# Refining a minibinder against a bacterial amidase domain protein

The starting design was an 80-residue minibinder that laid its second strand against the target, a bacterial N-acetylmuramoyl-L-alanine amidase domain-containing protein.

Target sequence: MTPITLEELKDLALQSKADLWSAAQGAGRDVKIYLHWSAGHYGQFFNDYHINIDEDGSLYCSTTNLATAKSHTYKRNTGAVGIALSCCYNATPRNLGSEPPTEKQIEAMAQVVAVLCKALDLTVDIFRVMTHAEAADNLDGLNPGYEDNGYPDGKYGPAHSCERWDLWFFPGVSKGEGGDVLRGKAIWYQQNGVC

Starting design: MFYYFGAFRFRIRSRRIFREVFKFLEELSRRGLVVIIGHRRAREDGRVVYKILVAPSPTLSERERREIERLLRELQRAAA

In silico complex, binder last:
């Protein structure tokens, strides 16, 4: 894991852009961004995500090319960038536990989205930028169908089995609104500048 | 930090009306006139409600923004 600034992330995204779009178009879709939390500890990073965000908002990169395929979102990994908050060890929908998403993590994630969407020519909307909870409920319109994952129509989010619910909510934000808040903050950062 | 100001919240109980409204908003989005920030199906008091959060595109001129805001208000009223 390599520490990275938002400016370095912008440069990496621009360098990766052609490869990302080629991969996504080969899968018949746009480049996408998927937002996660790791369900690990603060300071714990996973290679499954292109970007890990620590509890203080510090960014860590796992690759030298964002088009590198990772394993973060069921059936959605090709041509996609996975971003995770390092948090939520032992969290449940009723209790986020002792390591919840921090305000700094949320603000950093929104700034990462703002930077990536601008660099990659993505509208900050639900079709291009989703939480794992939203993707798992198939709100991106991608329907993987019946699968070997045990879900009859490939849906495993909060409206279904709730096996994956990252960023469905977080402190100060109601269930179902996590993605809306993150996209709204990202739009604000695009209009007003990142820190 | 705020949500994007100027966003319109749709709350629609009819699945048919939701599909028509959402299809229209998707067309506006393809034309660069709106941003569909989010949508979801929720339950309130045991009943399904369809929610959409949509805003005029930040790339619009002030005149275009006012026109799109007027359109979204009319649509919101009609879909209620």

Along that strand, Val35 rested on target Thr123 and Asp125, Ile36 paired backbones with target Ile126, and the Ile37 backbone hydrogen-bonded to target Arg183. His39 lay against target Ile126 and Leu139, while Arg40 formed a salt bridge with target Glu177. Elsewhere, binder Met1, Tyr3, Tyr4, Phe22 and Leu53 met target Trp188, Val181, Ile187, Phe127 and Asp180, respectively. Throughout, residues numbered above 80 belong to the target and the rest to the binder.

All structures were predicted, and every effect on binding was computed from them rather than measured.

## 1. His39 to Tyr and Pro58 to Phe

The first variant changed His39 to Tyr and Pro58 to Phe, and the modelled interface improved greatly over the start. Tyr39 preserved histidine's contacts with target Ile126 and Leu139, including a hydrogen bond to the Leu139 backbone. In a binder loop, Pro58 had only grazed target Gln191, whereas Phe58 lay against both Gln191 and Ile187. Covering more nonpolar surface plausibly helped, although neither edit was tested alone. Both were carried forward.

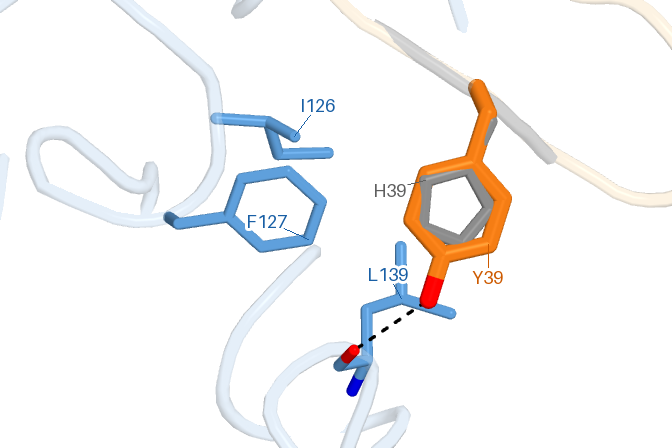
His39 to Tyr, with the old side chain in gray, the new one in orange, and target Ile126, Phe127 and Leu139 in blue. Each close-up shows one of several predicted models, with close polar atoms joined by dashes; the description keeps to bonds found in a majority of the models.

## 2. Phe2 to Val and Tyr39 to Ile

With Phe2 changed to Val and Tyr39 to Ile, the modelled interface deteriorated sharply relative to the best design so far. Val2, in the N-terminal loop, brushed target Trp188, where Phe2 had made no lasting contact. Ile39 lost the hydrogen bond and scarcely reached target Ile126 and Leu139, and the binder shifted. Neither edit was kept.

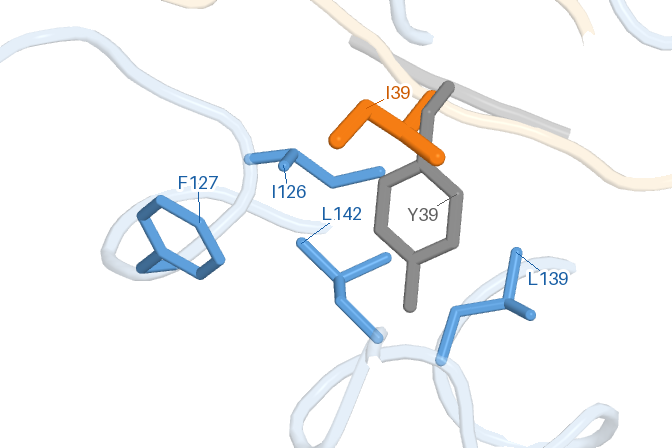
Tyr39 to Ile beside target Ile126, Phe127, Leu139 and Leu142.

## 3. Tyr39 to Ile

Changing Tyr39 to Ile alone made the modelled interface deteriorate greatly. Isoleucine met target Ile126 and Phe127 but gave up Leu139, and the backbone hydrogen bond between binder Ile37 and target Ile126 disappeared. A short, branched side chain apparently could not span this patch as the ring did. Tyr39 stayed.

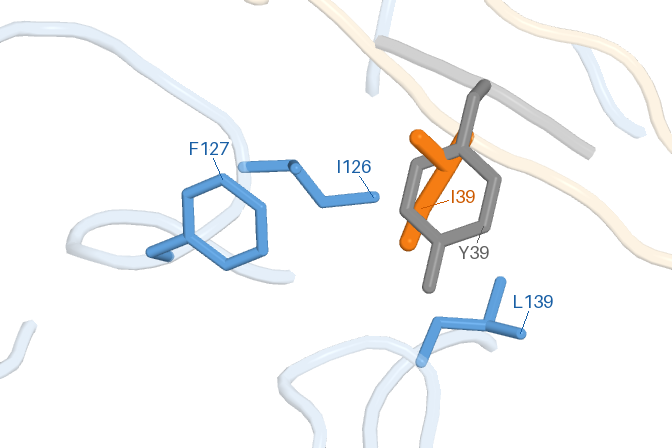
Tyr39 to Ile with target Ile126, Phe127 and Leu139.

## 4. Ile37 to Trp

This variant changed Ile37 to Trp, and the modelled interface deteriorated severely. Ile37 had rested on target Ile187 while its backbone bonded to Ile126 and Arg183. With tryptophan, the binder could not be placed reliably. The bulky indole probably did not fit where the chains approached so closely, and the edit was dropped.

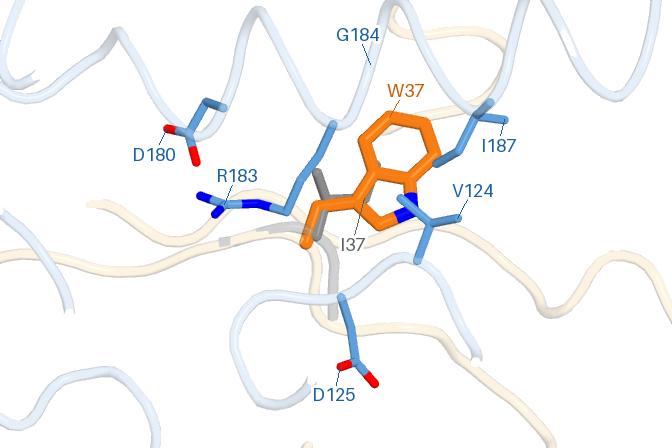
Ile37 to Trp among target Val124, Asp125, Asp180, Arg183, Gly184 and Ile187.

## 5. Glu26 to Arg

Changing Glu26 to Arg in the first helix improved the modelled interface by a wide margin. Glutamate had hardly reached target Phe127, but arginine settled against it. Its long chain and flat, positively charged end suit an aromatic ring, which may explain the gain. This variant became the best design so far.

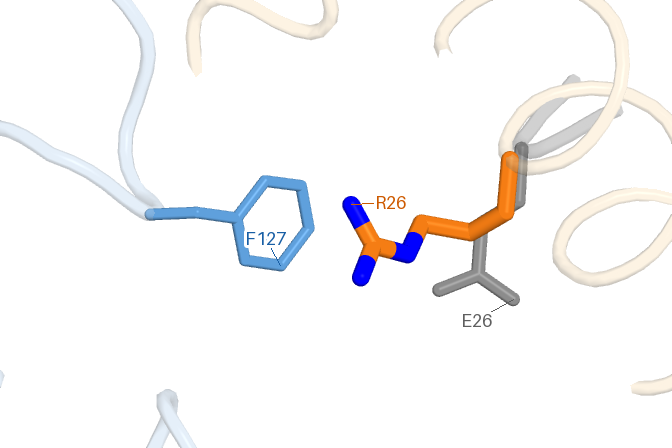
Glu26 to Arg next to target Phe127.

## 6. Phe5 to Leu and Val35 to Phe

When Phe5 went to Leu and Val35 to Phe, the modelled interface deteriorated greatly. Phe5 had covered target Ile187, Trp188 and Gln191, none of which leucine held. Phe35 kept target Thr123 but exchanged Asp125 for Ile187. The binder moved, and its Phe2 replaced Tyr3 against target Trp188. Either edit could have been responsible, and both were discarded.

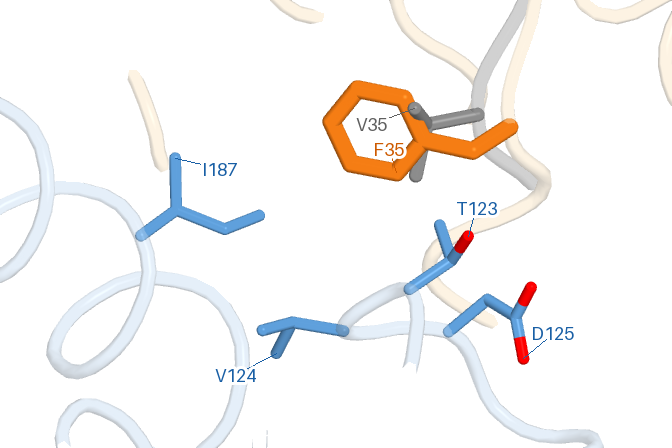
Val35 to Phe near target Thr123, Val124, Asp125 and Ile187.

## 7. Arg26 to Val, Ile37 to Tyr and Tyr39 to Lys

This variant combined Arg26 to Val, Ile37 to Tyr and Tyr39 to Lys, and the modelled interface deteriorated steeply. No dependable arrangement of the complex emerged, so the new contacts could not be read. The edits replaced two partners of target Phe127 and put a large ring at position 37, any of which might have contributed. None was retained.

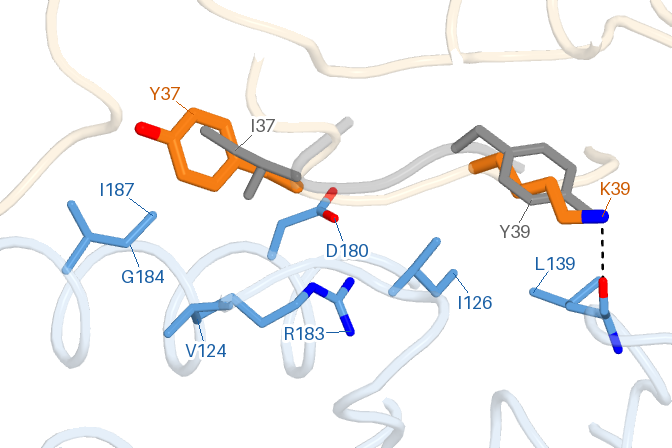
Ile37 to Tyr and Tyr39 to Lys amid target residues including Ile126, Leu139, Arg183 and Ile187.

## 8. Arg26 to Glu, Arg41 to Ser and Phe58 to His

After Arg26 was changed to Glu, Arg41 to Ser and Phe58 to His, the modelled interface deteriorated. Glu26 again only skimmed target Phe127, Ser41 on the second strand lost arginine's contact with target Tyr151, and His58 held Gln191 but not Ile187. Binder Phe5 also left target Trp188. The cost could not be divided among these losses, and the best design so far stood.

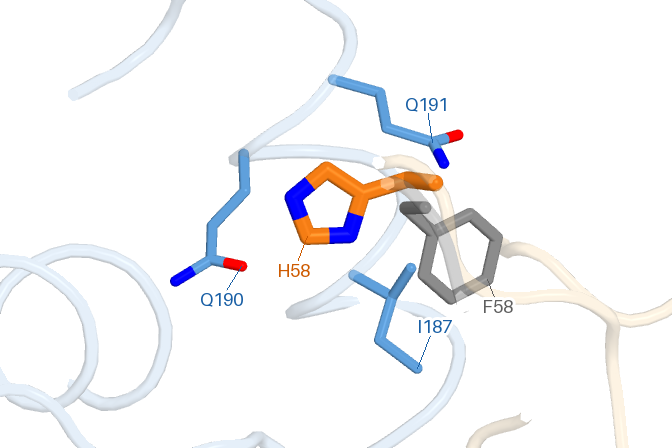
Phe58 to His beside target Ile187, Gln190 and Gln191.

## 9. Arg26 to Met and Val35 to Tyr

Changing Arg26 to Met and Val35 to Tyr brought a large deterioration in the modelled interface. Methionine still lay on target Phe127, though without a charge, while Tyr35 kept Thr123 and lost Asp125. Binder Tyr3 gained target Gly184 and Lys185 as Phe5 lost Trp188. Together with variant 6, this suggested that rings fitted poorly at position 35, although neither variant isolated that edit. Both edits were set aside.

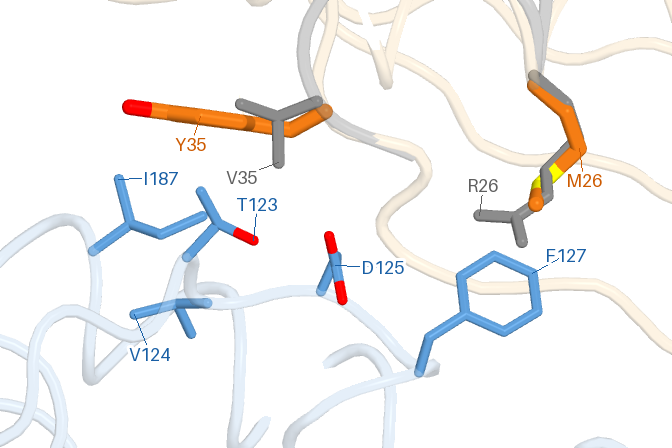
Val35 to Tyr and Arg26 to Met with target Thr123, Val124, Asp125, Phe127 and Ile187.

## 10. Phe5 to Glu, Tyr39 to Phe and Glu64 to Arg

The edits Phe5 to Glu, Tyr39 to Phe and Glu64 to Arg left the modelled interface about level. Phe39 still met target Ile126, Phe127 and Leu139 without the hydrogen bond, suggesting that the ring mattered more than the hydroxyl. Glu5 gave up phenylalanine's contacts, and position 64, in the second helix, had no stable partner before or after. Unless the edits offset one another, Phe5 was dispensable, which pointed toward Phe35 as the trouble in variant 6. The variant was not adopted.

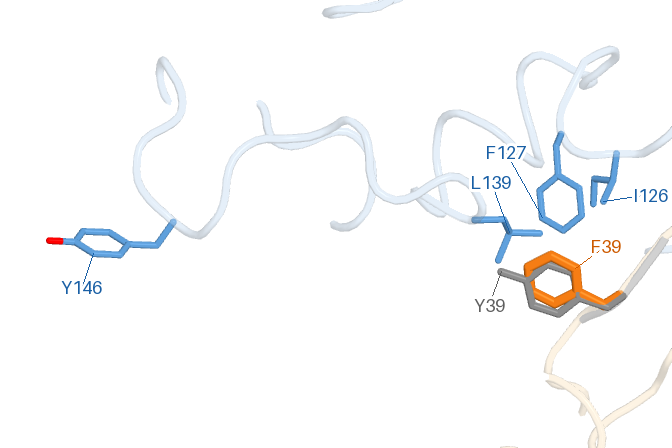
Tyr39 to Phe with target Ile126, Phe127, Leu139 and Tyr146.

## 11. Tyr39 to Ile, Phe58 to Pro and Glu64 to Thr

With Tyr39 changed to Ile, Phe58 to Pro and Glu64 to Thr, the modelled interface deteriorated heavily. As in variant 3, Ile39 lost target Leu139, and Ile37 lost its backbone bond to target Ile126. Pro58 let go of target Ile187 and only brushed Gln191, while Thr64 found no partner. A new hydrogen bond from binder Tyr4 to the target Val181 backbone evidently did not compensate, and the edits were rejected.

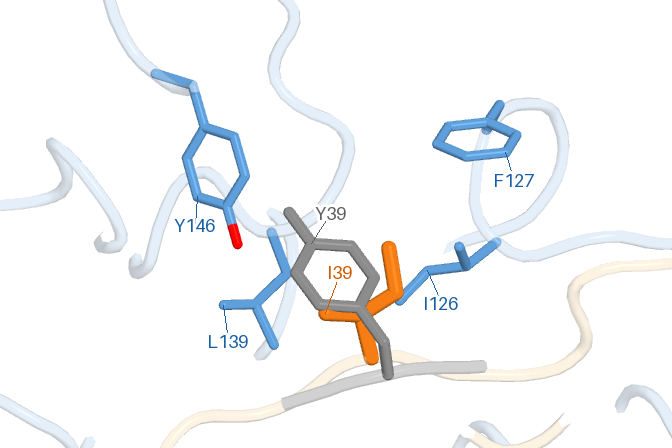
Tyr39 to Ile near target Ile126, Phe127, Leu139 and Tyr146.

## 12. Ile36 to Trp

The single edit Ile36 to Trp caused the modelled interface to deteriorate severely. Ile36 had paired backbones with target Ile126 and leaned on Phe127, but the variant yielded no trustworthy placement. As at position 37, extra bulk may have prevented the strand from pairing. Isoleucine was retained.

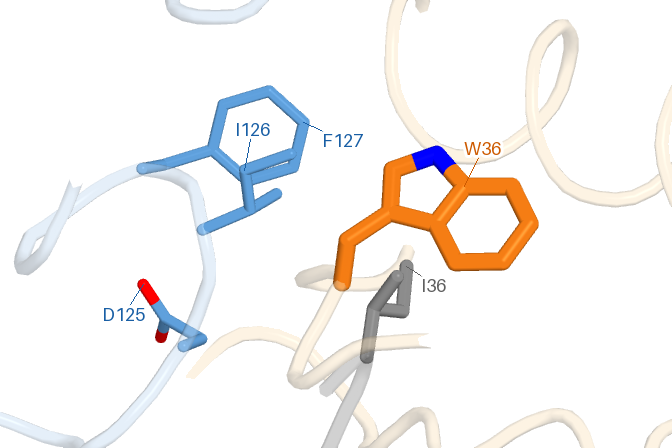
Ile36 to Trp beside target Asp125, Ile126 and Phe127.

## 13. Arg15 to Leu, Leu53 to Met and Phe58 to Tyr

Changing Arg15 to Leu, Leu53 to Met and Phe58 to Tyr left the modelled interface essentially unchanged. Each replacement kept its predecessor's target partners: Asn149 for Leu15 in the first helix, Asp180 for Met53 in the third strand, and Ile187 and Gln191 for Tyr58. Binder Tyr3 lost target Trp188. Either six-membered ring seemed acceptable at position 58, but the edits were not carried forward.

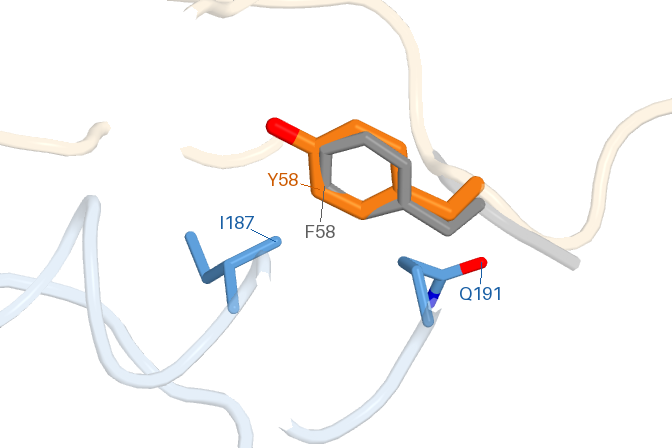
Phe58 to Tyr with target Ile187 and Gln191.

## 14. Phe5 to Pro, Arg30 to Ala and Ser57 to Arg

When Phe5 was changed to Pro, Arg30 to Ala and Ser57 to Arg, the modelled interface improved. Arg57 reached from its loop to hydrogen-bond with target Thr123, where serine had no stable contact. Pro5 kept only target Trp188, and position 30 in the first helix remained unengaged. The binder shifted, with Tyr3 leaving target Trp188 to hydrogen-bond with Glu177 and Tyr4 settling on Ile187. The gain may have come from Arg57, the rearranged N-terminal loop or both. All three edits were kept.

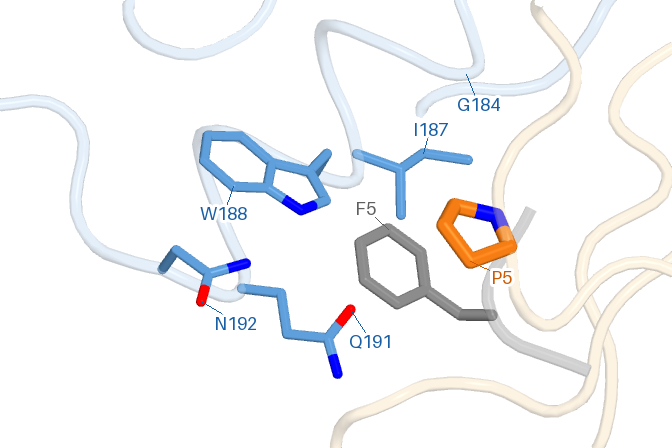
Phe5 to Pro near target Gly184, Ile187, Trp188, Gln191 and Asn192.

## 15. Arg40 to Met, Arg41 to Lys and Phe58 to Met

This variant changed Arg40 to Met, Arg41 to Lys and Phe58 to Met, and the modelled interface deteriorated sharply. Met40 still touched target Gly176 but lost arginine's hydrogen bond to that backbone and its salt bridge with Glu177. Met58 kept target Gln191 while losing Ile187 and Gln190, and position 41 had no lasting contact either way. Binder Tyr3 and Tyr4 also lost packing against target Glu177 and Trp188, respectively. The missing charge and the missing ring were both plausible causes, and the variant was dropped.

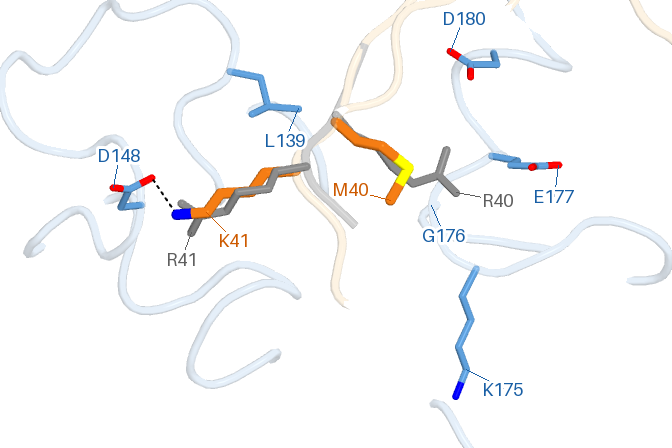
Arg40 to Met and Arg41 to Lys among target residues including Lys175, Gly176, Glu177 and Asp180.

## What the target wants from a binder

Variant 14 was the best overall, carrying Phe5 to Pro, Glu26 to Arg, Arg30 to Ala, His39 to Tyr, Ser57 to Arg and Pro58 to Phe. Its interface was confidently predicted and greatly improved over the start.

Final design: MFYYPGAFRFRIRSRRIFREVFKFLRELSARGLVVIIGYRRAREDGRVVYKILVAPRFTLSERERREIERLLRELQRAAA

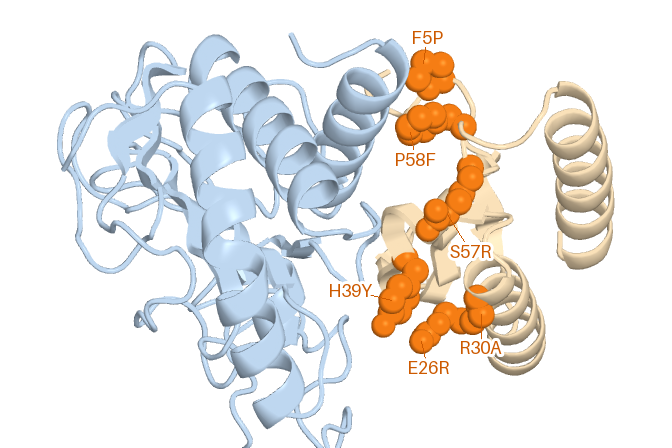
The final complex, with the target in pale blue, the binder in pale orange, and side chains that differ from the start as orange spheres.

The predictions favor a binder strand that pairs with the backbone of target Ile126 and carries compact, branched side chains at Val35, Ile36 and Ile37. At binder position 39 they favor tyrosine, or probably phenylalanine, spanning target Ile126, Phe127 and Leu139, and at position 26 an arginine against target Phe127.

On evidence from combined edits only, they also favor phenylalanine or tyrosine at position 58 over target Ile187 and Gln191, Arg40 beside target Glu177, and possibly Arg57 near target Thr123. Binder position 5 appears not to need a ring. The choices to avoid, by these predictions, are glutamate at position 26, isoleucine at position 39, and bulky aromatics at positions 35 to 37.